# Side-chain replacements in an antibody Fv against a Chromobacterium ABM domain

The target was an ABM domain-containing protein from Chromobacterium, possibly one domain of it.

Target (residues written without a prefix): MIVEIVRLRVKPGLSQAFETAWAEASARYLRRQPGYQAHKLGRQLETERDYLLAVQWDSLDAHRAFMDHADFQPFAQSFWHFFDGEPDLIHFQPNPAL

Starting Fv (heavy chain H: and light chain L:, each numbered sequentially): VH: QVQLVQSGAEVKKPGSSVKVSCKASGGTFRNARISWVRQAPGQGLEWMGSIFPFLDKINYAQKFQGRVTITADESTSTAYMELSSLRSEDTAVYYCARYFLFTIGHWGQGTLVTVSS VL: DIQMTQSPSSVSASVGDRVTITCRASQGDNKFVNWYQQKPGKAPKLLIYANTNLASGVPSRFSGSGSGTDFTLTISSLQPEDFATYYCQQYDGKFTFGQGTKVEIK

In silico complex, binder last:
Amino acid sequence: MIVEIVRLRVKPGLSQAFETAWAEASARYLRRQPGYQAHKLGRQLETERDYLLAVQWDSLDAHRAFMDHADFQPFAQSFWHFFDGEPDLIHFQPNPAL
Amino acid sequence: QVQLVQSGAEVKKPGSSVKVSCKASGGTFRNARISWVRQAPGQGLEWMGSIFPFLDKINYAQKFQGRVTITADESTSTAYMELSSLRSEDTAVYYCARYFLFTIGHWGQGTLVTVSS
Amino acid sequence: DIQMTQSPSSVSASVGDRVTITCRASQGDNKFVNWYQQKPGKAPKLLIYANTNLASGVPSRFSGSGSGTDFTLTISSLQPEDFATYYCQQYDGKFTFGQGTKVEIK
């Protein structure tokens, strides 16, 4: 199990529109992917337009498979135009002992 | 800020190879998606191939399959494009470009490669 | 592979003119097209992404439209800095550029 972490910023005034588009796209595409476990999207408390997305996957290969899947393009195209700059993406392997 | 700095101009003989480097700064290199696009004198833009290190994925344009090799070195934040069996029609400016999803947002300054006897 | 055909190949125009450039994809629905500007001796610059969206810092006189196989870049009132070559680009796992349209001073 791994956690994908995405830091992103949306264009001024478009946070609510982004959240609505994300909810629809995640339900339609992300939640149906092989190896998808869960996700959370949260707004950063210190700013108005910054978000943290966390997605749990069975494996790094499951996330890679989604990005290579035919659903990825229509998924990303549902909301990528809301972004103000390129999102930052990293992956964690949780350690259960910590 | 994302910046892409390419290696300097090269003069090559037909039949040889060239390897152009593209050093990225301002962002996480492992997540970078790098395309190589060339432009012959007076001609349009021609995509050669792309690398996405996170996916260990390399896509080549059909025209260049077998002659082009695209690689990346994460420790130096540098992408490379090597074109072999050079001919005069390979004389061009070679650009590296960082793309996000489906769109190129940042371009290197270009590297002129001249192929002549 | 998808081919992108731009027209016209060149446009001779004056400052203040409305300029329209078209791009046609050889196949398919659900295509998204990007537009780039390139000045001599410089790298290309993104203008429009996903058919209609202005890139950051691009003046509002630039607009994009179209769907399916037919796409248009419009410059509503040409400025001196807009004399350049314009390229459309499609992505379908691979990048495909149109052949370019040169906008020149009349």

Every structure and binding outcome here was computed, and nothing was measured.

## Trial 1: H:L55W, H:R98S, H:F102Q

Together, H:L55W, H:R98S and H:F102Q were predicted to weaken binding greatly relative to the starting design, the first incumbent. Originally, H:L55 in CDR-H2 lay against R64 and M67, while in CDR-H3, H:R98 formed a salt bridge with E86 and H:F102 covered Q73, A76, Q77 and W80. The variant had no reliable pose. Added bulk, lost charge or the missing ring could each have been responsible.

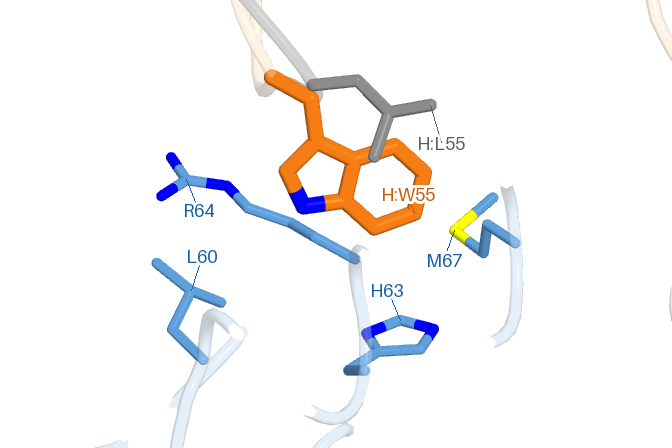
H:L55W overlaid on the incumbent's pose near L60, H63, R64 and M67, with the old side chain gray, the new one orange and target residues blue. Here and below, any dashes link polar atoms that lie close in one sampled model; some don't hold up in repeat predictions, and the text doesn't count them.

## Trial 2: H:N31R, H:R33Y, L:N53K

The H:N31R, H:R33Y and L:N53K variant ranked far lower and could not be placed with confidence. H:N31 in CDR-H1 had hydrogen-bonded to the backbone of strand residue L89, a short-range contact that a long arginine might struggle to reproduce. H:R33 and L:N53 had only grazed M67 and H81, respectively.

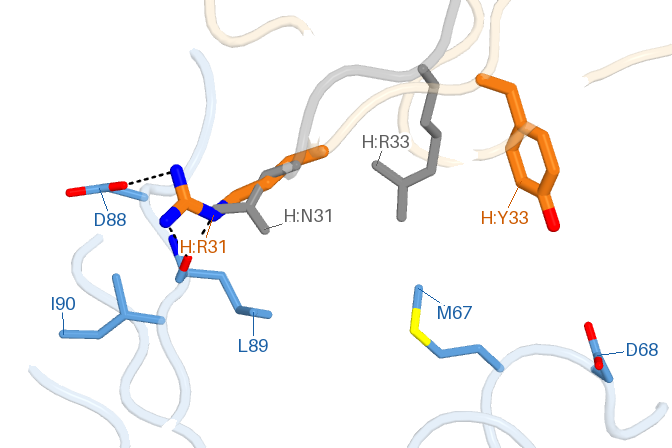
H:N31R and H:R33Y beside M67, D68, D88, L89 and I90.

## Trial 3: H:R30Y, H:K57R, H:F102I

With H:R30Y, H:K57R and H:F102I, the Fv was expected to be a much weaker binder. On paper, tyrosine removed a positive charge near R64, and arginine kept the charge that H:K57 had paired with D68. That made the loss of the H:F102 ring a plausible suspect, though no dependable pose emerged to check this.

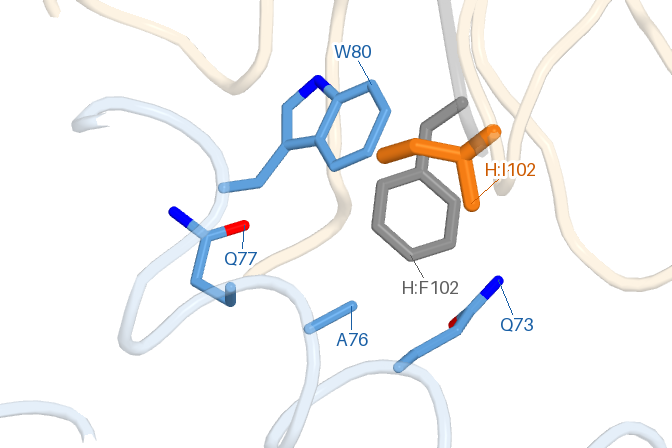
H:F102I with Q73, A76, Q77 and W80.

## Trial 4: H:R98S, H:F102I, L:Y49F

Combining H:R98S, H:F102I and L:Y49F underperformed badly in silico, leaving the pose uncertain. Framework residue L:Y49 had rested on W80 and H81 and hydrogen-bonded to K11. Phenylalanine lacked the hydroxyl for that bond, and the other replacements removed the E86 charge partner and a ring facing W80.

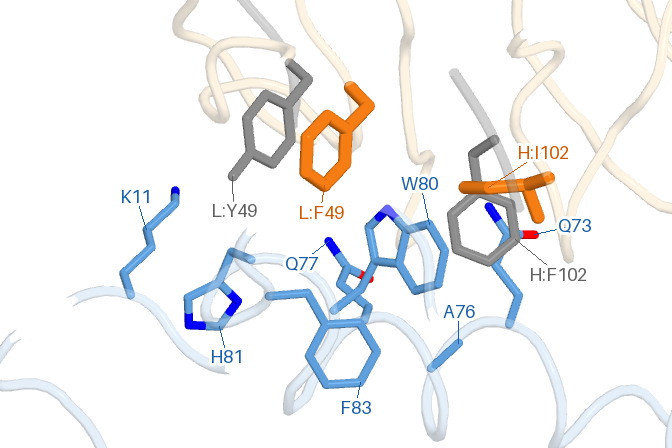
L:Y49F and H:F102I among K11, Q77, W80 and H81.

## Trial 5: H:R33D, H:R98G, L:Y91T

H:R33D, H:R98G and L:Y91T gave a design predicted to bind far worse, with no trustworthy pose. H:R33 and L:Y91 had made only marginal contact, with M67 and Q73 respectively. Removing two arginines and adding an aspartate probably suited a surface bearing D68 and E86 poorly, especially as the H:R98 salt bridge could no longer form.

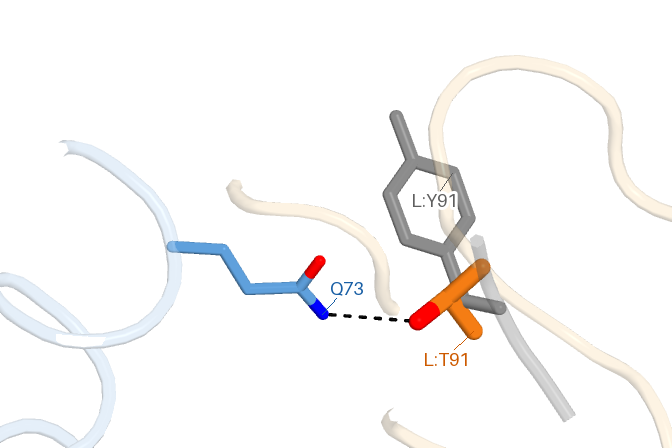
L:Y91T next to Q73.

## Trial 6: H:Y99Q, H:L101F, L:F32Y

The set H:Y99Q, H:L101F and L:F32Y was predicted to strengthen binding, and became the incumbent. In CDR-H3, H:L101 had touched F72, A76 and W80. Phenylalanine gave up F72 but reached F83 and P87, suggesting that a broad ring fitted this hydrophobic patch well.

In CDR-L1, L:Y32 stayed against Q77 and added a hydrogen bond to its backbone. H:Q99 just brushed E86, where tyrosine had made no steady contact. Elsewhere, H:F100 gained G85, L:Y49 moved its hydrogen bond from K11 to the F83 backbone, and the L:L54 backbone bonded to K11. No single replacement could be given the credit.

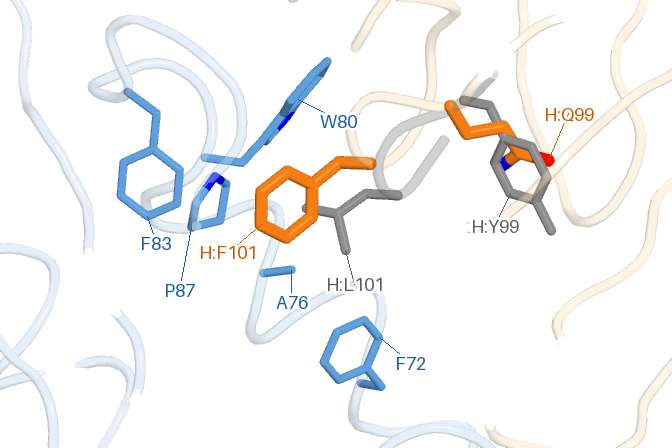
H:L101F and H:Y99Q with F72, A76, W80, F83 and P87.

## Trial 7: H:F100M, H:F101Y, L:Y32R

Introducing H:F100M, H:F101Y and L:Y32R ranked the design far lower than the new incumbent. H:F100 had spanned W80, F83 and the G85–P87 loop. No convincing pose was found, but flexible methionine may have covered that surface poorly, and H:Y101 would have brought a hydroxyl to a hydrophobic patch. Arginine also displaced the ring at Q77.

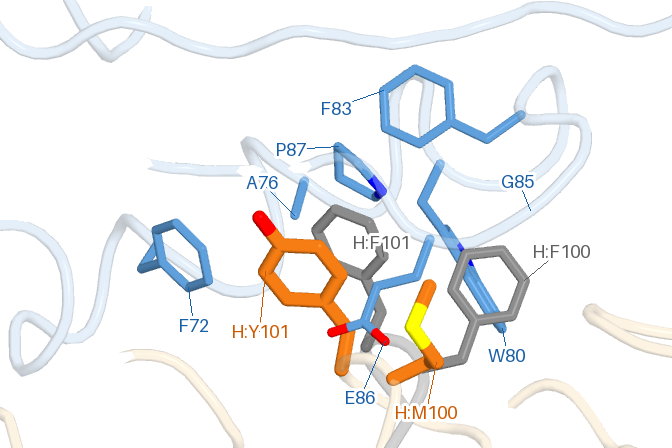
H:F101Y and H:F100M overlaid on the incumbent's pose near A76, W80, F83, E86 and P87.

## Trial 8: H:F54D, L:Y32L, L:N34L

After H:F54D, L:Y32L and L:N34L, predicted binding was much weaker and the pose unresolved. H:F54 in CDR-H2 had nestled among L60, H63, R64, M67 and H91, where a charged aspartate would probably be costly to bury. L:L32 could not offer tyrosine's bond to Q77, while L:N34 had scarcely reached W80.

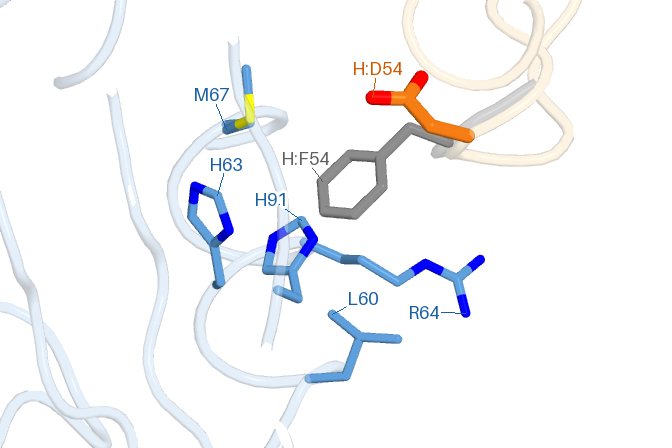
H:F54D overlaid on the incumbent's pose among L60, H63, R64, M67 and H91.

## Trial 9: H:N31G, H:D56T, H:F102W

The variant carrying H:N31G, H:D56T and H:F102W was expected to be a far weaker binder. Glycine lost the contacts with L89, although H:T28 picked up a bond to that backbone, and threonine lost the H:D56 salt bridge to R64. Tryptophan met the same residues as H:F102. The lost polar contacts offered the simplest explanation, though a poor fit of the larger ring remained possible.

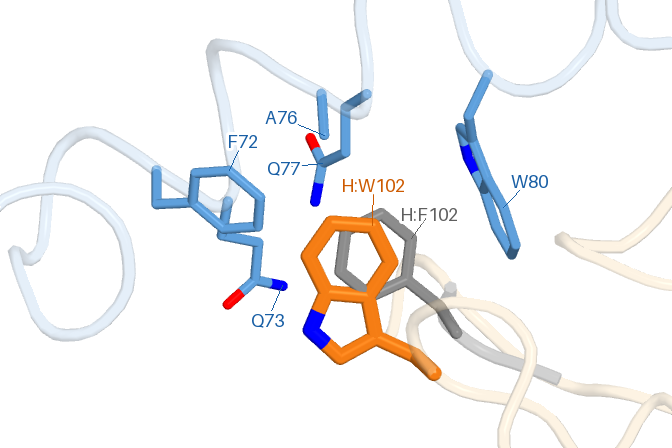
H:F102W against F72, Q73, A76, Q77 and W80.

## Trial 10: H:G27S, H:F100I, H:F101G

In silico, H:G27S, H:F100I and H:F101G together underperformed by a wide margin, and no firm pose emerged. H:G27 had merely skimmed D88. The other two replacements removed adjacent rings from W80 and F83, and glycine left no side chain to fill the gap, which seemed the likelier cause.

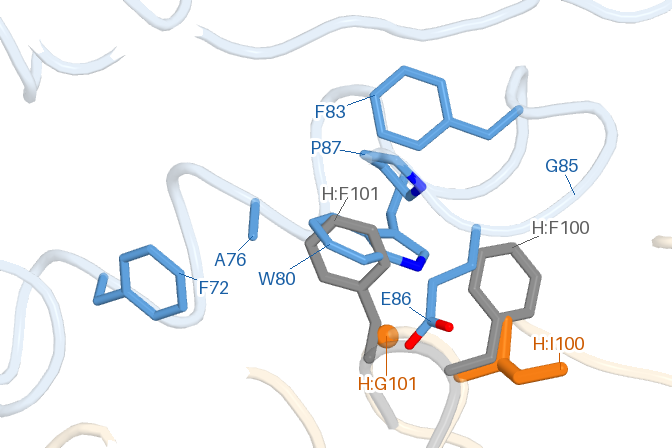
H:F100I and H:F101G near A76, W80, F83, E86 and P87.

## Trial 11: H:T28V, H:F52I, H:F100P

H:T28V, H:F52I and H:F100P were predicted to weaken binding sharply, and the binder's placement was unreliable. H:T28 had lightly touched D88–I90, and H:F52 had leaned on M67. Besides removing the H:F100 ring, proline restricts the backbone and may have reshaped CDR-H3.

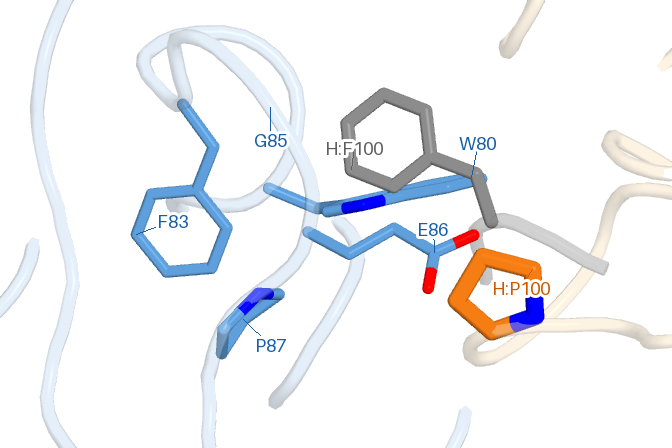
H:F100P beside W80, F83, G85, E86 and P87.

## Trial 12: H:G27I, H:N31S, H:F100L

With H:G27I, H:N31S and H:F100L, the design ranked far lower. Leucine retained only E86 from the broad H:F100 footprint, suggesting that hydrophobicity alone was insufficient there. The shorter H:S31 lost the backbone bond to L89 and hardly reached that residue. H:I27 made no lasting contact.

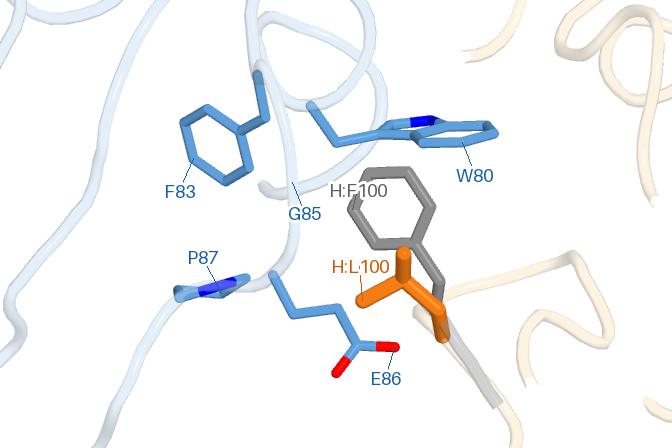
H:F100L with W80, F83, G85, E86 and P87.

## Trial 13: H:F54I, H:I104F, L:A55Q

With H:F54I, H:I104F and L:A55Q, the design outperformed the incumbent in silico and replaced it. Isoleucine left the helix that H:F54 had contacted and settled on strand residues L89 and H91. Its neighbor H:L55 took over L60 and H63 while giving up packing against R64 and D68. H:N31 gained a hydrogen bond to D88, and the H:D56–R64 salt bridge disappeared.

CDR-H2 thus appeared to have found another way to cover this surface, without that bridge. Neither H:104 nor L:55 contacted the target steadily before or after, so any contribution from them was presumably indirect.

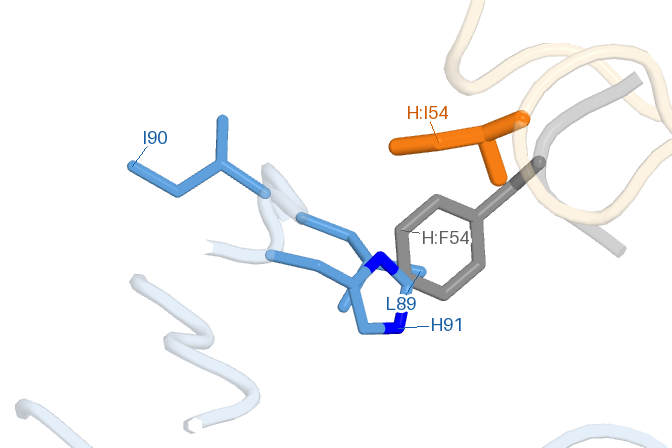
H:F54I near L89, I90 and H91, with the earlier binder overlaid on the variant's pose.

## Trial 14: H:T28N, L:N53I, L:D92S

The combination H:T28N, L:N53I and L:D92S was predicted to bind better, and all three were carried forward. In CDR-L2, L:N53 had only grazed K11 and H81, whereas isoleucine packed against H81, plausibly giving its ring a nonpolar partner. H:N28 lost a faint contact with D88, and L:S92 remained marginal at Q73.

Elsewhere, H:F52 gained L89, H:L55 gained H91 and H:K57 gained M67. The H:N31–D88 bond, H:I54–H91 packing and H:F102–F72 packing were lost, so the improvement could not be traced to one contact.

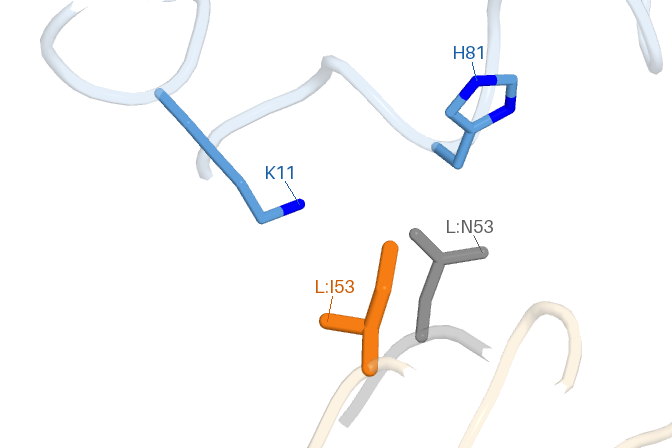
L:N53I beside K11 and H81.

## Trial 15: H:F52I, H:F102Q, L:G93A

Adding H:F52I, H:F102Q and L:G93A made the Fv a much weaker predicted binder. H:Q102 hydrogen-bonded to Q73 but abandoned A76, Q77 and W80, and H:I52 kept M67 but lost L89. L:A93 stayed peripheral, while nearby L:Y91 lost its hold on Q73. New polar bonds, including those from H:N28 and H:N31 to D88, apparently did not repay the lost packing.

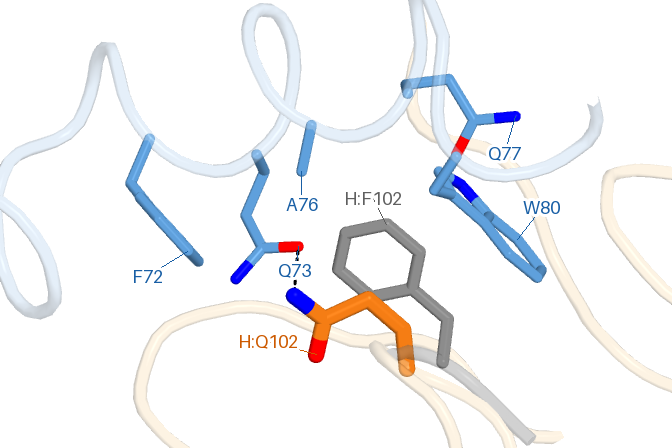
H:F102Q with F72, Q73, A76, Q77 and W80.

## Trial 16: H:F100Y, H:F101Q, H:T103V

The CDR-H3 replacements H:F100Y, H:F101Q and H:T103V underperformed heavily in silico. H:Y100 held only E86, and H:Q101 kept W80 but lost A76 and F83. Valine touched W80 as threonine had. Making both phenylalanine positions more polar probably loosened the hydrophobic center of the interface.

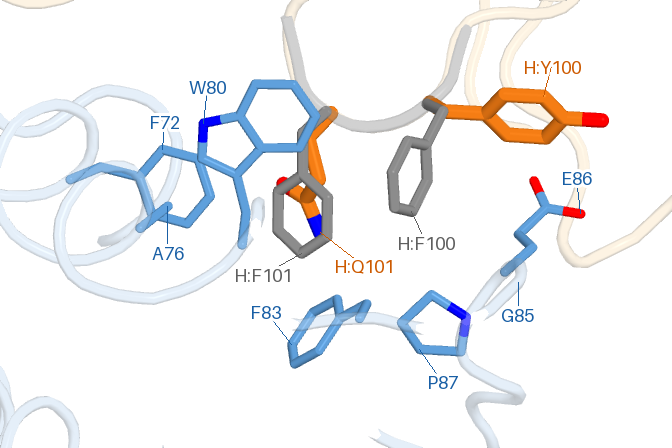
H:F100Y and H:F101Q near A76, W80, F83, G85 and E86.

## Trial 17: H:F52N, H:I54V, H:F100Y

A design with H:F52N, H:I54V and H:F100Y ranked far lower. This time H:Y100 kept W80, F83 and E86, reached P87 and bonded to the G85 backbone, so the contacts pointed more toward CDR-H2. H:N52 lost L89 and scarcely met M67, H:V54 traded L89 for a backbone bond to R64, and H:L55 lost L60, H63 and H91.

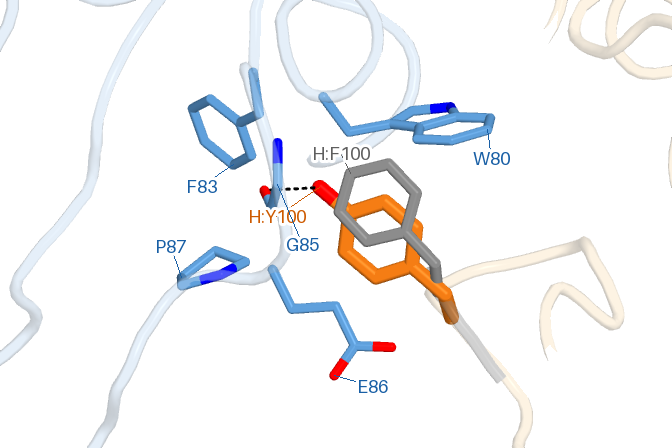
H:F100Y against W80, F83, G85, E86 and P87.

## Trial 18: H:L55N, L:K31L, L:I53Q

H:L55N, L:K31L and L:I53Q were predicted to weaken binding severely. Leucine at H:55 had packed among L60, H63, M67 and H91, but asparagine only skimmed R64 and M67, suggesting a need for nonpolar packing there. The H:F52–L89 and H:K57–M67 contacts went too. L:Q53 still rested on H81, and L:L31 lost only a slight touch on Q77.

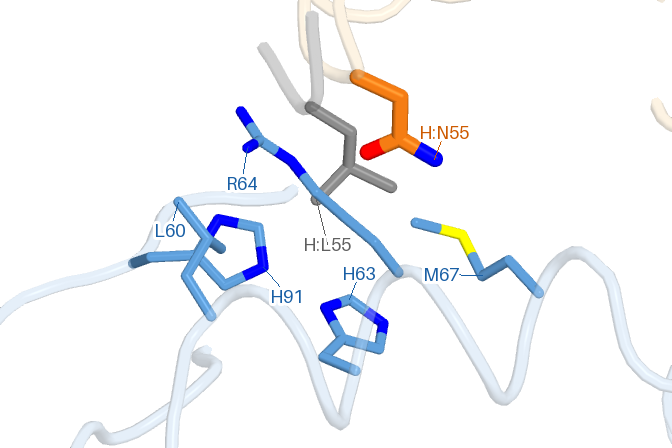
H:L55N among L60, H63, R64, M67 and H91.

## The resulting design and the target's preferences

The best design came from trial 14. It ranked far higher than the start and had a confidently predicted interface. It carried H:T28N, H:F54I, H:Y99Q, H:L101F, H:I104F, L:F32Y, L:N53I, L:A55Q and L:D92S.

Final Fv: VH: QVQLVQSGAEVKKPGSSVKVSCKASGGNFRNARISWVRQAPGQGLEWMGSIFPILDKINYAQKFQGRVTITADESTSTAYMELSSLRSEDTAVYYCARQFFFTFGHWGQGTLVTVSS VL: DIQMTQSPSSVSASVGDRVTITCRASQGDNKYVNWYQQKPGKAPKLLIYANTILQSGVPSRFSGSGSGTDFTLTISSLQPEDFATYYCQQYSGKFTFGQGTKVEIK

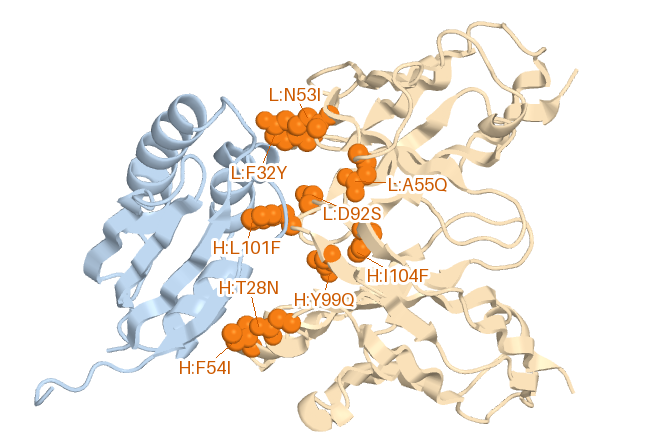
The final complex, with the target pale blue, the binder pale orange and side chains that differ from the start as orange spheres.

Because replacements always came in threes, each positional preference was an inference. The predictions favored phenylalanines at H:100, H:101 and H:102 around W80, together covering Q73, A76, Q77, F83 and the G85–E86 loop. L:Y32 on Q77, L:Y49 on W80 and L:I53 on H81 flanked them. At the second patch, formed by L60, H63, M67, L89 and H91, they favored hydrophobic H:F52, H:I54 and H:L55.

The favored polar contacts were H:N31 with the L89 backbone, H:R98 with E86, H:K57 with D68 and L:Y49 with K11. The predictions argued against removing these partners, replacing the CDR-H3 phenylalanines even with similar residues, or putting small polar or charged side chains at H:52, H:54 or H:55.